User: The target is the divalent-cation tolerance protein CutA from a Planctomycetota bacterium.

Target sequence: MEKVMLCISTSPPDLAGQLARQLVEEALAACVNVLPGARSVYRWKGEIEEEAESLLLLKTAENRVDALESRLRQLHPHDCPEFIVLTVDGGSEEYLTWVLENSRSREEPRG

Starting antibody Fv, numbered sequentially along each chain: VH: EVQLQQSGAELVKPGASVKLSCTASGFTIKKDVIHWVKQRPEQGLEWIGRIIPVFNYAKYDPKFQGKATITADTSSNTAYLQLSSLTSEDTAVYYCARRSKFLYWGQGTTLTVSS VL: DIVLTQSQKFMSTSVGDRVSVTCKASQNIWSSLAWYQQKPGQSPKALIYSASTRASGVPDRFTGSGSGTDFTLTISNVQSEDLAEYFCQQYENETTTFGGGTKLEIK

The two are predicted to dock like this:
Amino acid sequence: MEKVMLCISTSPPDLAGQLARQLVEEALAACVNVLPGARSVYRWKGEIEEEAESLLLLKTAENRVDALESRLRQLHPHDCPEFIVLTVDGGSEEYLTWVLENSRSREEPRG
Amino acid sequence: EVQLQQSGAELVKPGASVKLSCTASGFTIKKDVIHWVKQRPEQGLEWIGRIIPVFNYAKYDPKFQGKATITADTSSNTAYLQLSSLTSEDTAVYYCARRSKFLYWGQGTTLTVSS
Amino acid sequence: DIVLTQSQKFMSTSVGDRVSVTCKASQNIWSSLAWYQQKPGQSPKALIYSASTRASGVPDRFTGSGSGTDFTLTISNVQSEDLAEYFCQQYENETTTFGGGTKLEIK
């Protein structure tokens, strides 16, 4: 019944690797894929802006999504960083179990 | 507005160490990235490294490992470049810059290592 | 290590001409390339970022093009104040490198 979520965010290229490392170290995500070469195009204060960024794919348990988003806000240079959540409807049972095991809160010890 | 103000020119002896500063205004360095760049006369621009202050994490070009130490003090909104065991090869202008693309450069600090 | 090569170290032109400065990356950097102008005695100034986006205040006679490994800075209608050295920079990941520079002389 526990669900795995795929979260999507972006980061400046010089920050992305360390941001990903930190979120995994804190068990807020089991895995973060850092994909370079994104060209972000958006409207900002009436102008079309374009930025080179890295795309972040974050895999975590459903019950960790709120904590993940909160922590991302604390660490990300933007006031409102991109954060989109998708439900994982299926996949490798072994992989999905691994994601759930590696995104557990540190405040929930075995015992 | 964003500005990076660097410390003044330095004249130092070979073998000494020096610590250069870069103070930001118009933004907070804590959640940002500060880069350092070296330029010698008739030489191109050489990236030294950068710091991500919120992580207290610096990464360096291999050529500057052991030579350079980059730190930050978020309470003073200032990044630092320390250079050790100075030689004449360290005589250069040193710049700080904000983020991956360098829209904002400091004014540069001239370091002279006199033989 | 991503190496950026600016094959022309020096270029000479006249006011009103059109010139192109090239930069070749040793591997795919998508559009993570910037161009800088440095006049004697000054800090570098950003001209172009994301391969083709002009920085604020840069005249429209400066254009950037390319993606992947091959990039060009084009200066149309060259002006006397364009006497400078031009550098490319890649910022594809957590590290960055610069091209060796191209000095533009105006007759």

Model: All structures and binding changes here are computed predictions, with no measurement behind them.

User: What happens with VH F55A/Y57H/R99K and VL N93S?

Model: VH Phe55 rests against the target's Leu15, Gln18, Leu19, Gln22 and Leu75, and VH Tyr57 against Gln18. VH Arg99 and VL Asn93 only graze the area around target Asp14. The variant underperforms the starting design in silico and has no reliable pose. Alanine may leave the leucine patch uncovered, but the four swaps cannot be separated.

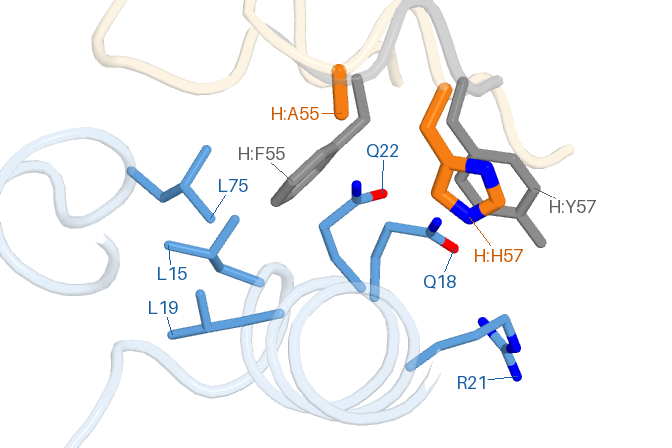
VH F55A/Y57H near target Leu15, Gln18 and Leu75, overlaid on the earlier pose, with old side chains gray, new ones orange and target residues blue. These views use one predicted model apiece and draw its polar contacts as dashes; a bond that most other predictions lack is treated as absent in the text.

User: What about VH S100I alone?

Model: VH Ser100, in CDR-H3, hydrogen-bonds to both the side chain and backbone of target Asp14. Isoleucine underperforms it in silico. No dependable pose emerges, perhaps because a branched, nonpolar group crowds the carboxylate and offers it no hydrogen bond.

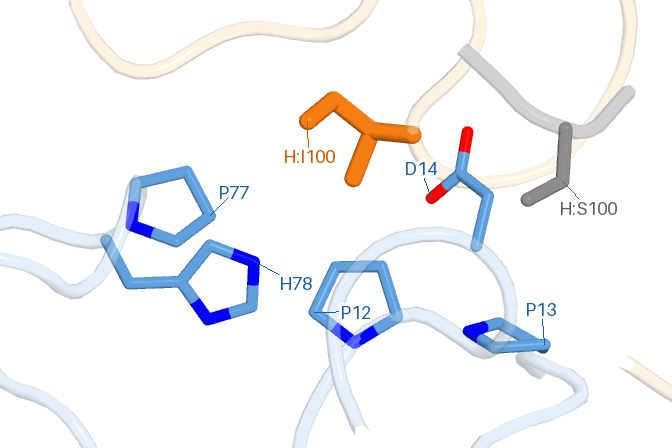
VH S100I near target Pro13, Asp14 and Pro77, overlaid on the earlier pose.

User: And VH S100M?

Model: This replaces the same serine beside target Asp14, and it also underperforms in silico. The pose is again uncertain. Methionine is flexible, so bulk or lost polarity is a likelier problem than branching alone.

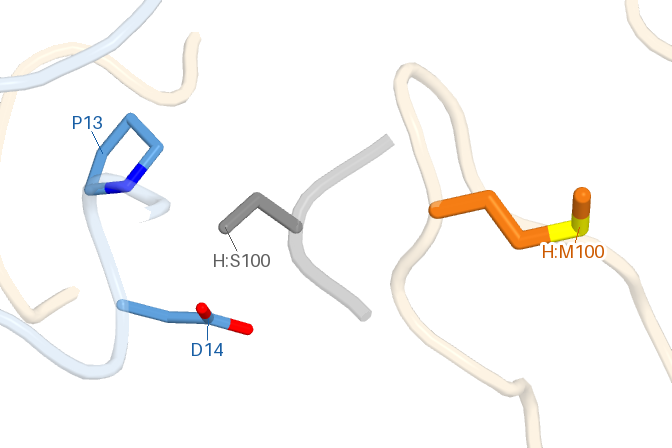
VH S100M beside target Pro13 and Asp14, overlaid on the earlier pose.

User: How does VL S31M fare?

Model: VL Ser31, in CDR-L1, hydrogen-bonds to target Arg39. The variant is level with the start in silico. Methionine lies against target Arg39 and Ala52, while the backbone of VL Ser50 loses its bond to Arg39. Added packing may offset the lost hydrogen bonds, and the starting design stays.

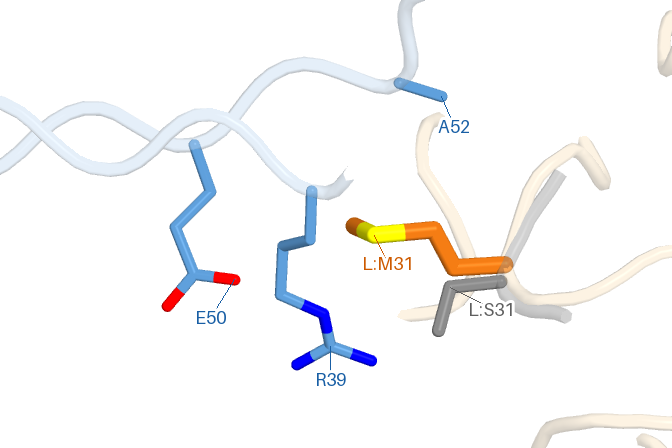
VL S31M with target Arg39, Glu50 and Ala52.

User: What does VH I52W do?

Model: VH Ile52, in CDR-H2, touches target Leu15 and Gln18. Tryptophan outperforms it in silico, giving the best design so far. The pose shifts, and the ring meets target Pro12, Leu15 and Pro77 and hydrogen-bonds to Asp14. VH Arg50 gains a salt bridge to Asp14 and VH Lys101 one to target Glu49, although VH His35 lets go of Asp14. Indole probably suits this spot by combining a broad nonpolar face with a hydrogen-bond donor.

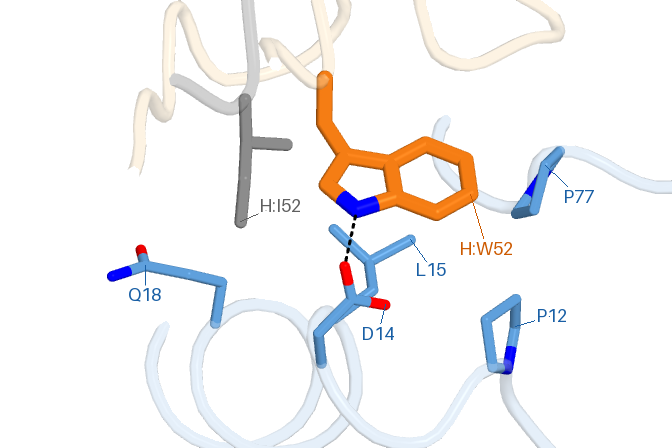
VH I52W among target Pro12, Asp14, Leu15 and Pro77.

User: What about VH K31Y/W52H with VL S32W/E94K?

Model: VH Lys31 bonds to the target backbone at Arg73 and His76, and VH Trp52 makes the contacts just described. VL Ser32 brushes target Arg39, and VL Glu94 touches Asp14. In silico, this set underperforms the best design so far by a wide margin. It has no trustworthy pose. Shrinking the tryptophan could contribute, as could any of the other swaps.

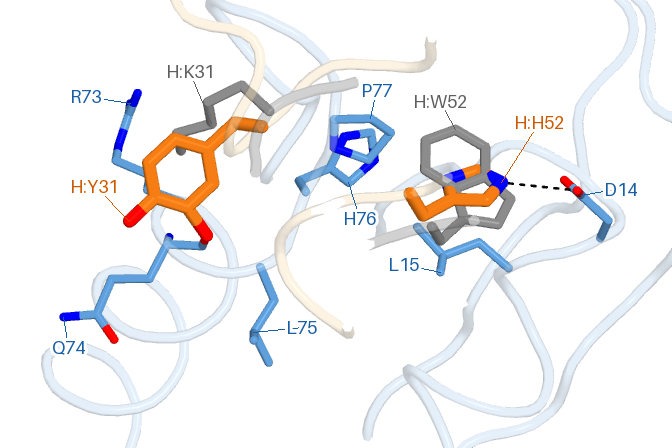
VH K31Y/W52H near target Asp14, Leu15, Arg73 and His76.

User: And VH K31G/R50K/F55Y with VL S32A?

Model: VH Lys31 holds the target backbone, VH Arg50 pairs with Asp14, VH Phe55 covers the leucine patch, and VL Ser32 skims Arg39. The combination underperforms in silico. It cannot be placed reliably, so the cause is open, though glycine cannot replace the lysine's side-chain bonds.

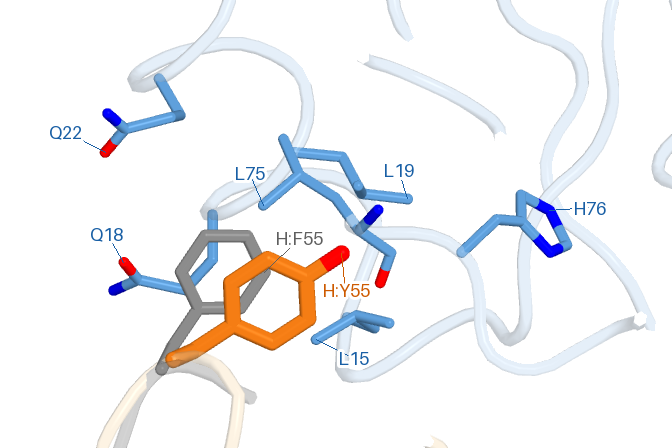
VH F55Y near target Leu15, Leu19 and Leu75, overlaid on the earlier pose.

User: How about VH V54I with VL E92Q?

Model: VH Val54 touches target Leu75, and VL Glu92 now forms a salt bridge with target Arg39. The pair outperforms the best design so far in silico and is carried forward. Isoleucine still meets Leu75, glutamine hydrogen-bonds to Arg39, and VL Tyr49 gains a bond to target Glu49. Fuller packing on the leucine may help, but neither swap can claim the gain alone.

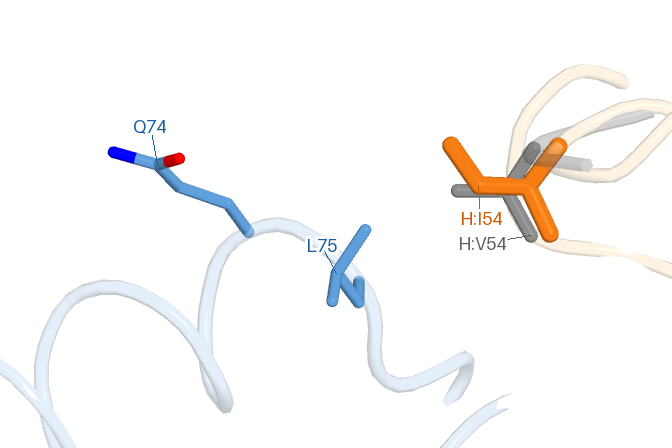
VH V54I beside target Gln74 and Leu75.

User: What comes of VH W52I/F55L with VL T53N/Q92M?

Model: VH Trp52 and Phe55 cover the target around Leu15, VL Thr53 grazes Glu47 and Ile48, and VL Gln92 bonds to Arg39. The result is a tie in silico, so nothing is kept. In a shifted pose, VH Ile52 meets target Leu15 and Gln18, VH Leu55 meets Gln18, Gln22 and Leu75, and VL Met92 meets Pro36. VH Arg50 loses its salt bridge to Asp14 while VH His35 regains its hydrogen bond there, which may be an even trade.

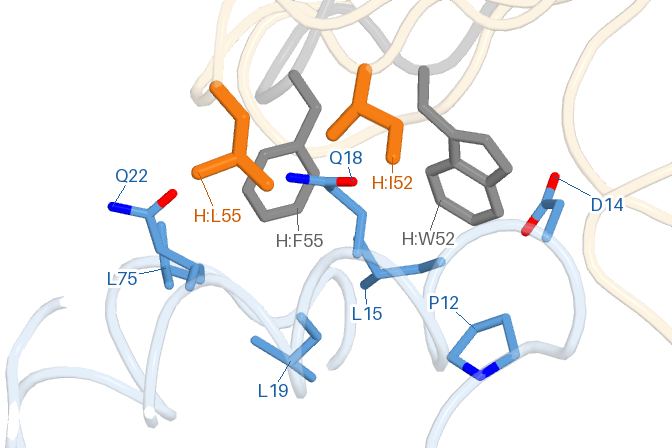
VH W52I/F55L near target Leu15, Gln18, Gln22 and Leu75.

User: What about VH R50M with VL S50Y?

Model: VH Arg50 pairs with target Asp14, and VL Ser50 lightly contacts target Glu49 and Glu50. These swaps underperform heavily in silico, with no credible pose. Methionine cannot make the salt bridge, and tyrosine may be too large beside the target strand. Either could be responsible.

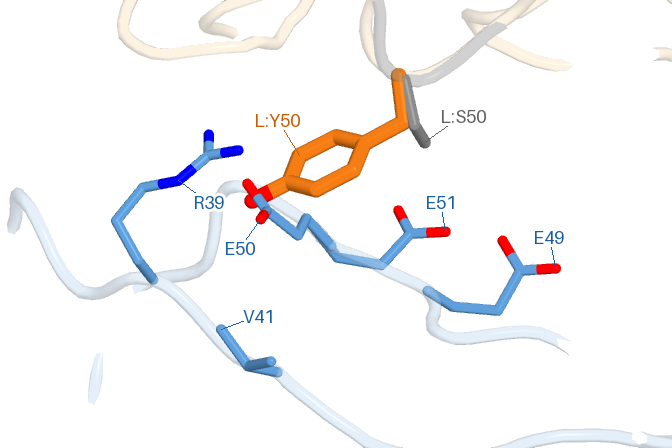
VL S50Y near target Arg39, Glu49 and Glu50, overlaid on the earlier pose.

User: And VH W52I with VL Q92E?

Model: VH Trp52 spans target Pro12, Asp14, Leu15 and Pro77, and VL Gln92 bonds to Arg39. Reverting both underperforms the best design so far in silico. The pose shifts, leaving isoleucine on target Leu15 and Gln18 and glutamate on Pro36, and the VH Arg50 salt bridge disappears. This fits tryptophan's earlier benefit, though the preceding tie with VH Ile52 suggests that context matters.

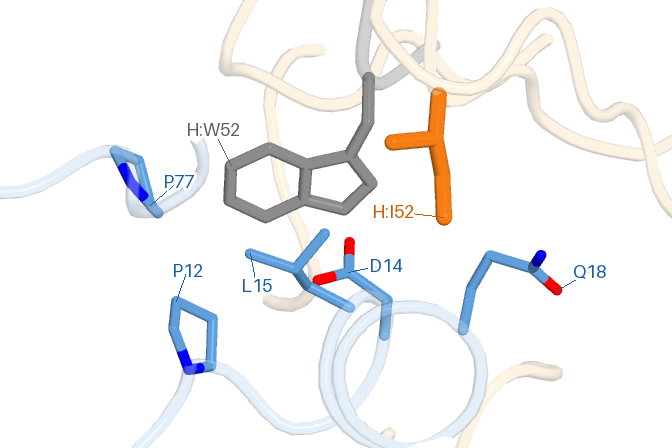
VH W52I near target Pro12, Asp14, Leu15 and Gln18.

User: What does VH W52K/F55Q/Y57T with VL W30Y do?

Model: The three VH aromatics cover the target around Leu15 and Gln18, while VL Trp30 leans on Arg39. The variant roughly matches the best design so far in silico and is not kept. It docks differently: all three new VH residues engage target Asp79, the lysine through a salt bridge, and VL Tyr30 meets target Glu25 and Glu26. The tie therefore says little about polar residues on the original patch.

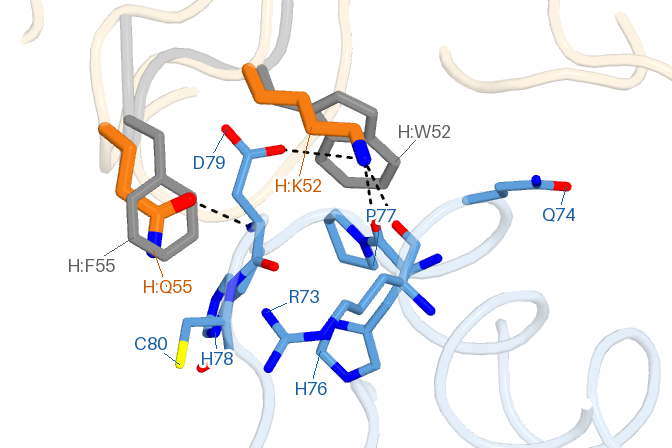
VH W52K/F55Q near target His76, Pro77 and Asp79, with the old binder overlaid on the new pose.

User: How does VH F55L/R99Q fare?

Model: VH Phe55 covers target Leu15, Gln18, Leu19, Gln22 and Leu75, while VH Arg99 has no lasting target contact. In silico the pair outperforms the best design so far and replaces it. Leucine keeps Gln22 and Leu75, and VH Gln99 makes no consistent contact. As the pose shifts, VH Trp52 leaves target Pro12 and Asp14 and reaches Gln18, and VH Val33 meets Leu15. The smaller leucine may make room for tryptophan on the helix, but it is not tested alone.

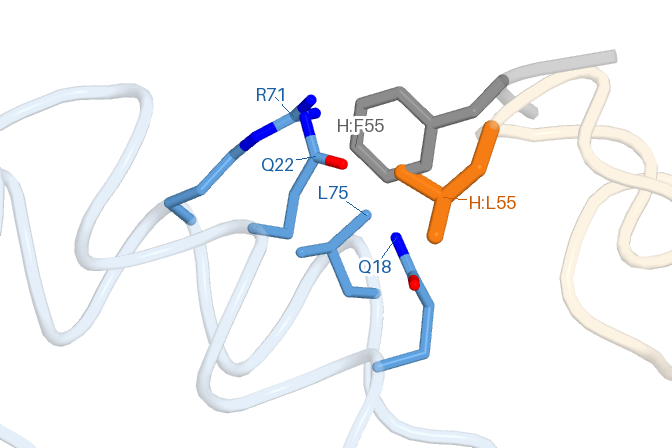
VH F55L near target Gln22 and Leu75, with the old binder overlaid on the new pose.

User: What about VH L55I with VL S31E?

Model: VH Leu55 touches target Gln22 and Leu75, and VL Ser31 now only skims Arg39 and Ala52. Performance is essentially unchanged in silico, and neither swap stays. Isoleucine trades Leu75 for Gln18, and glutamate forms a salt bridge with Arg39. That bridge may merely repay the cost of shedding water, or offset the lost leucine contact.

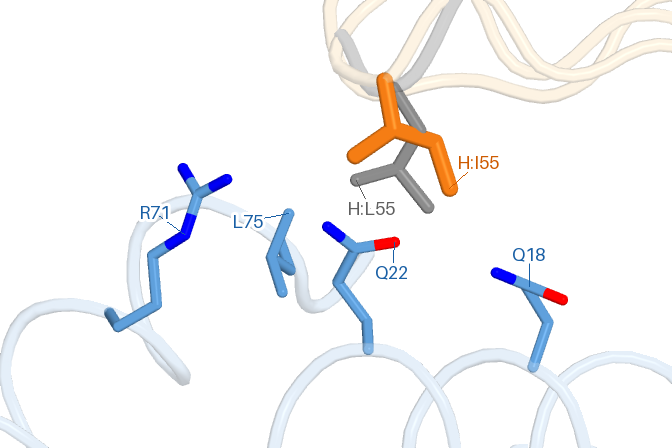
VH L55I with target Gln18, Gln22 and Leu75.

User: And VH V33Q with VL S31R?

Model: VH Val33 sits against target Leu15, and VL Ser31 lies near target Arg39. This variant underperforms sharply in silico. Glutamine only grazes target Asp14, arginine hardly reaches Arg39 and Glu50, and a shifted pose takes VH Trp52 off Gln18 and Leu19. Lost nonpolar contact and repulsion between the arginines are both plausible causes.

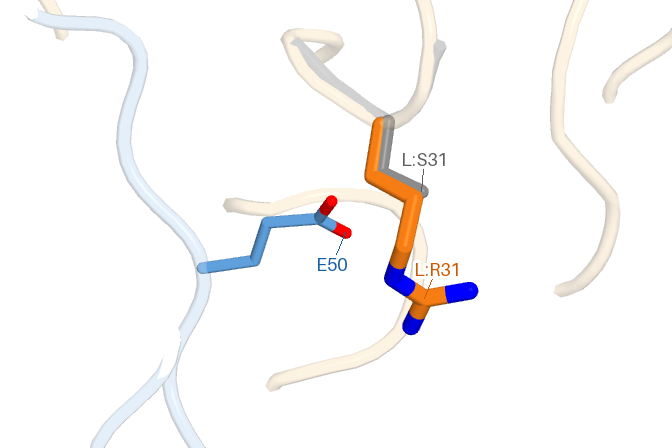
VL S31R near target Glu50, with the old binder overlaid on the new pose.

User: What happens with VH V33I and VL W30F?

Model: VH Val33 contacts target Leu15, and VL Trp30 lies over target Pro36 and Gly37. The pair holds even in silico and is not adopted. Both new residues keep those partners, which suggests these spots tolerate some change in nonpolar size.

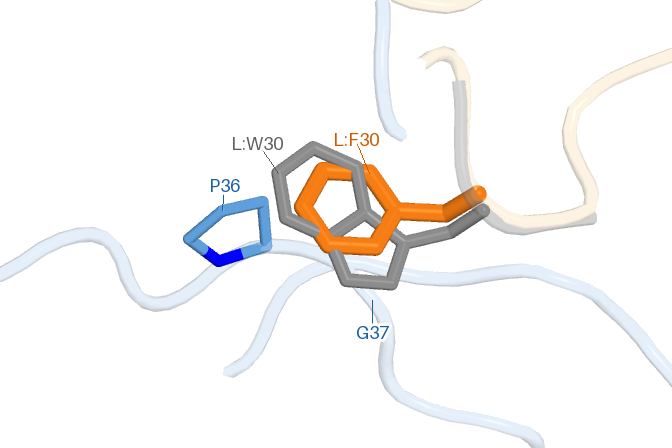
VL W30F with target Pro36 and Gly37.

User: What about VH Y57D/S100N with VL S31G/S32A?

Model: VH Tyr57 touches target Gln18, VH Ser100 bonds to Asp14, VL Ser31 skims Arg39 and Ala52, and VL Ser32 meets Pro13. Together the swaps outperform the best design so far in silico, and all are kept. Aspartate stays on Gln18, alanine stays on Pro13, glycine brushes Ala52, and asparagine has no stable contact. VH Gln99 now bonds to Asp14 as VH Arg50 releases it. VH Lys59 bonds to Gln18, though it also nears the like-charged target Arg21. Small VL side chains may allow a closer fit, but the contacts do not single out a cause.

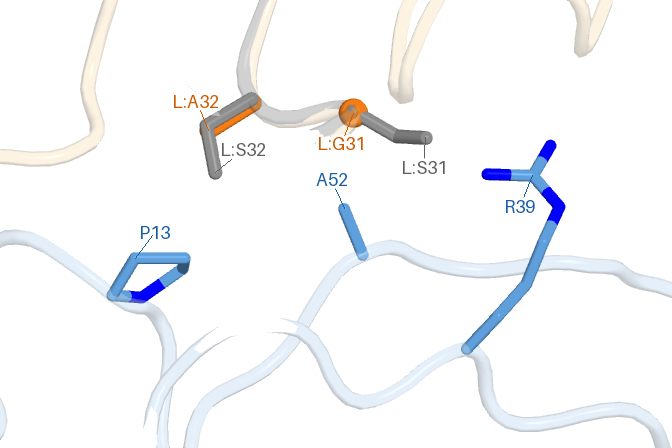
VL S31G/S32A near target Pro13, Arg39 and Ala52.

User: And VL Q92E alone?

Model: VL Gln92 now only brushes target Pro13, Asp14, Pro36 and Ser54. The swap makes no appreciable difference in silico, so glutamine stays. Glutamate skims the first three of these, probably too loosely for its charge to matter.

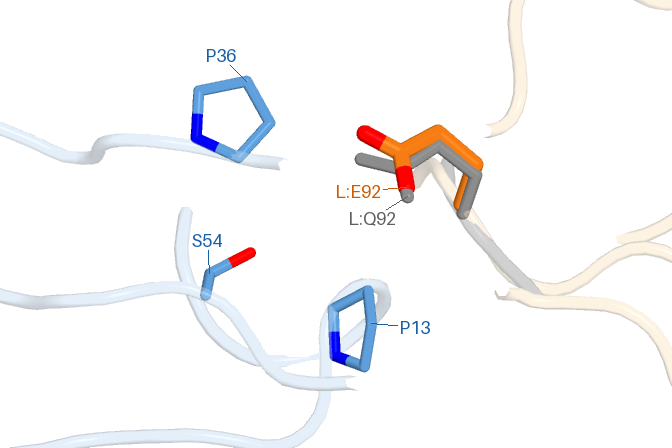
VL Q92E near target Pro13, Pro36 and Ser54.

User: Which design is best overall, and what does this target want?

Model: The best carries VH I52W/V54I/F55L/Y57D/R99Q/S100N and VL S31G/S32A/E92Q. It far outperforms the start in silico, and its interface is predicted with confidence.

Final sequence: VH: EVQLQQSGAELVKPGASVKLSCTASGFTIKKDVIHWVKQRPEQGLEWIGRIWPILNDAKYDPKFQGKATITADTSSNTAYLQLSSLTSEDTAVYYCARQNKFLYWGQGTTLTVSS VL: DIVLTQSQKFMSTSVGDRVSVTCKASQNIWGALAWYQQKPGQSPKALIYSASTRASGVPDRFTGSGSGTDFTLTISNVQSEDLAEYFCQQYQNETTTFGGGTKLEIK

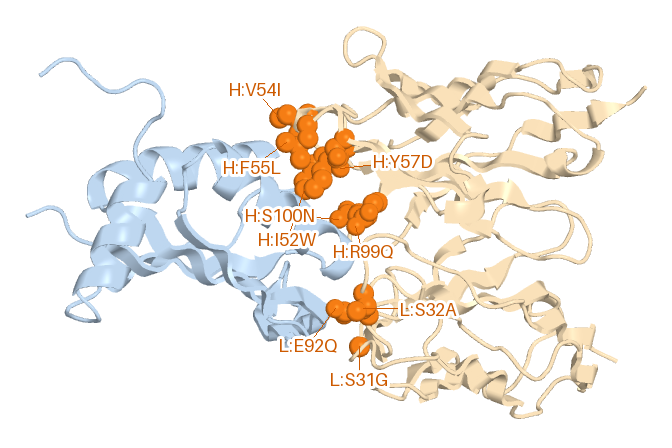
The whole final complex, target pale blue and binder pale orange, with side chains that differ from the start as orange spheres.

The predictions favor nonpolar cover for the target's Leu15, Leu19 and Leu75. Tryptophan at VH 52, the only gain isolated by a single swap, works with aliphatic residues at VH 33, 54 and 55. Target Asp14 takes polar partners, here VH Gln99 and the backbone of VL Tyr91. Target Pro13 meets VL Ala32 and Tyr91, while Pro36 and Gly37 accept an aromatic ring at VL 30.

Around these, the predictions favor matched charges and hydrogen bonds. VH Lys101 and VL Tyr49 engage target Glu49, VL Glu94 pairs with Arg21, VL Ser50 and Ser52 bond to Arg39, and VH Lys31 holds the backbone of Arg73.

They disfavor bulky nonpolar residues at VH 100. With less certainty, since these come only in combinations, they also argue against glutamine at VH 33, arginine at VL 31, large rings at VL 32 or 50, and giving up VH Lys31.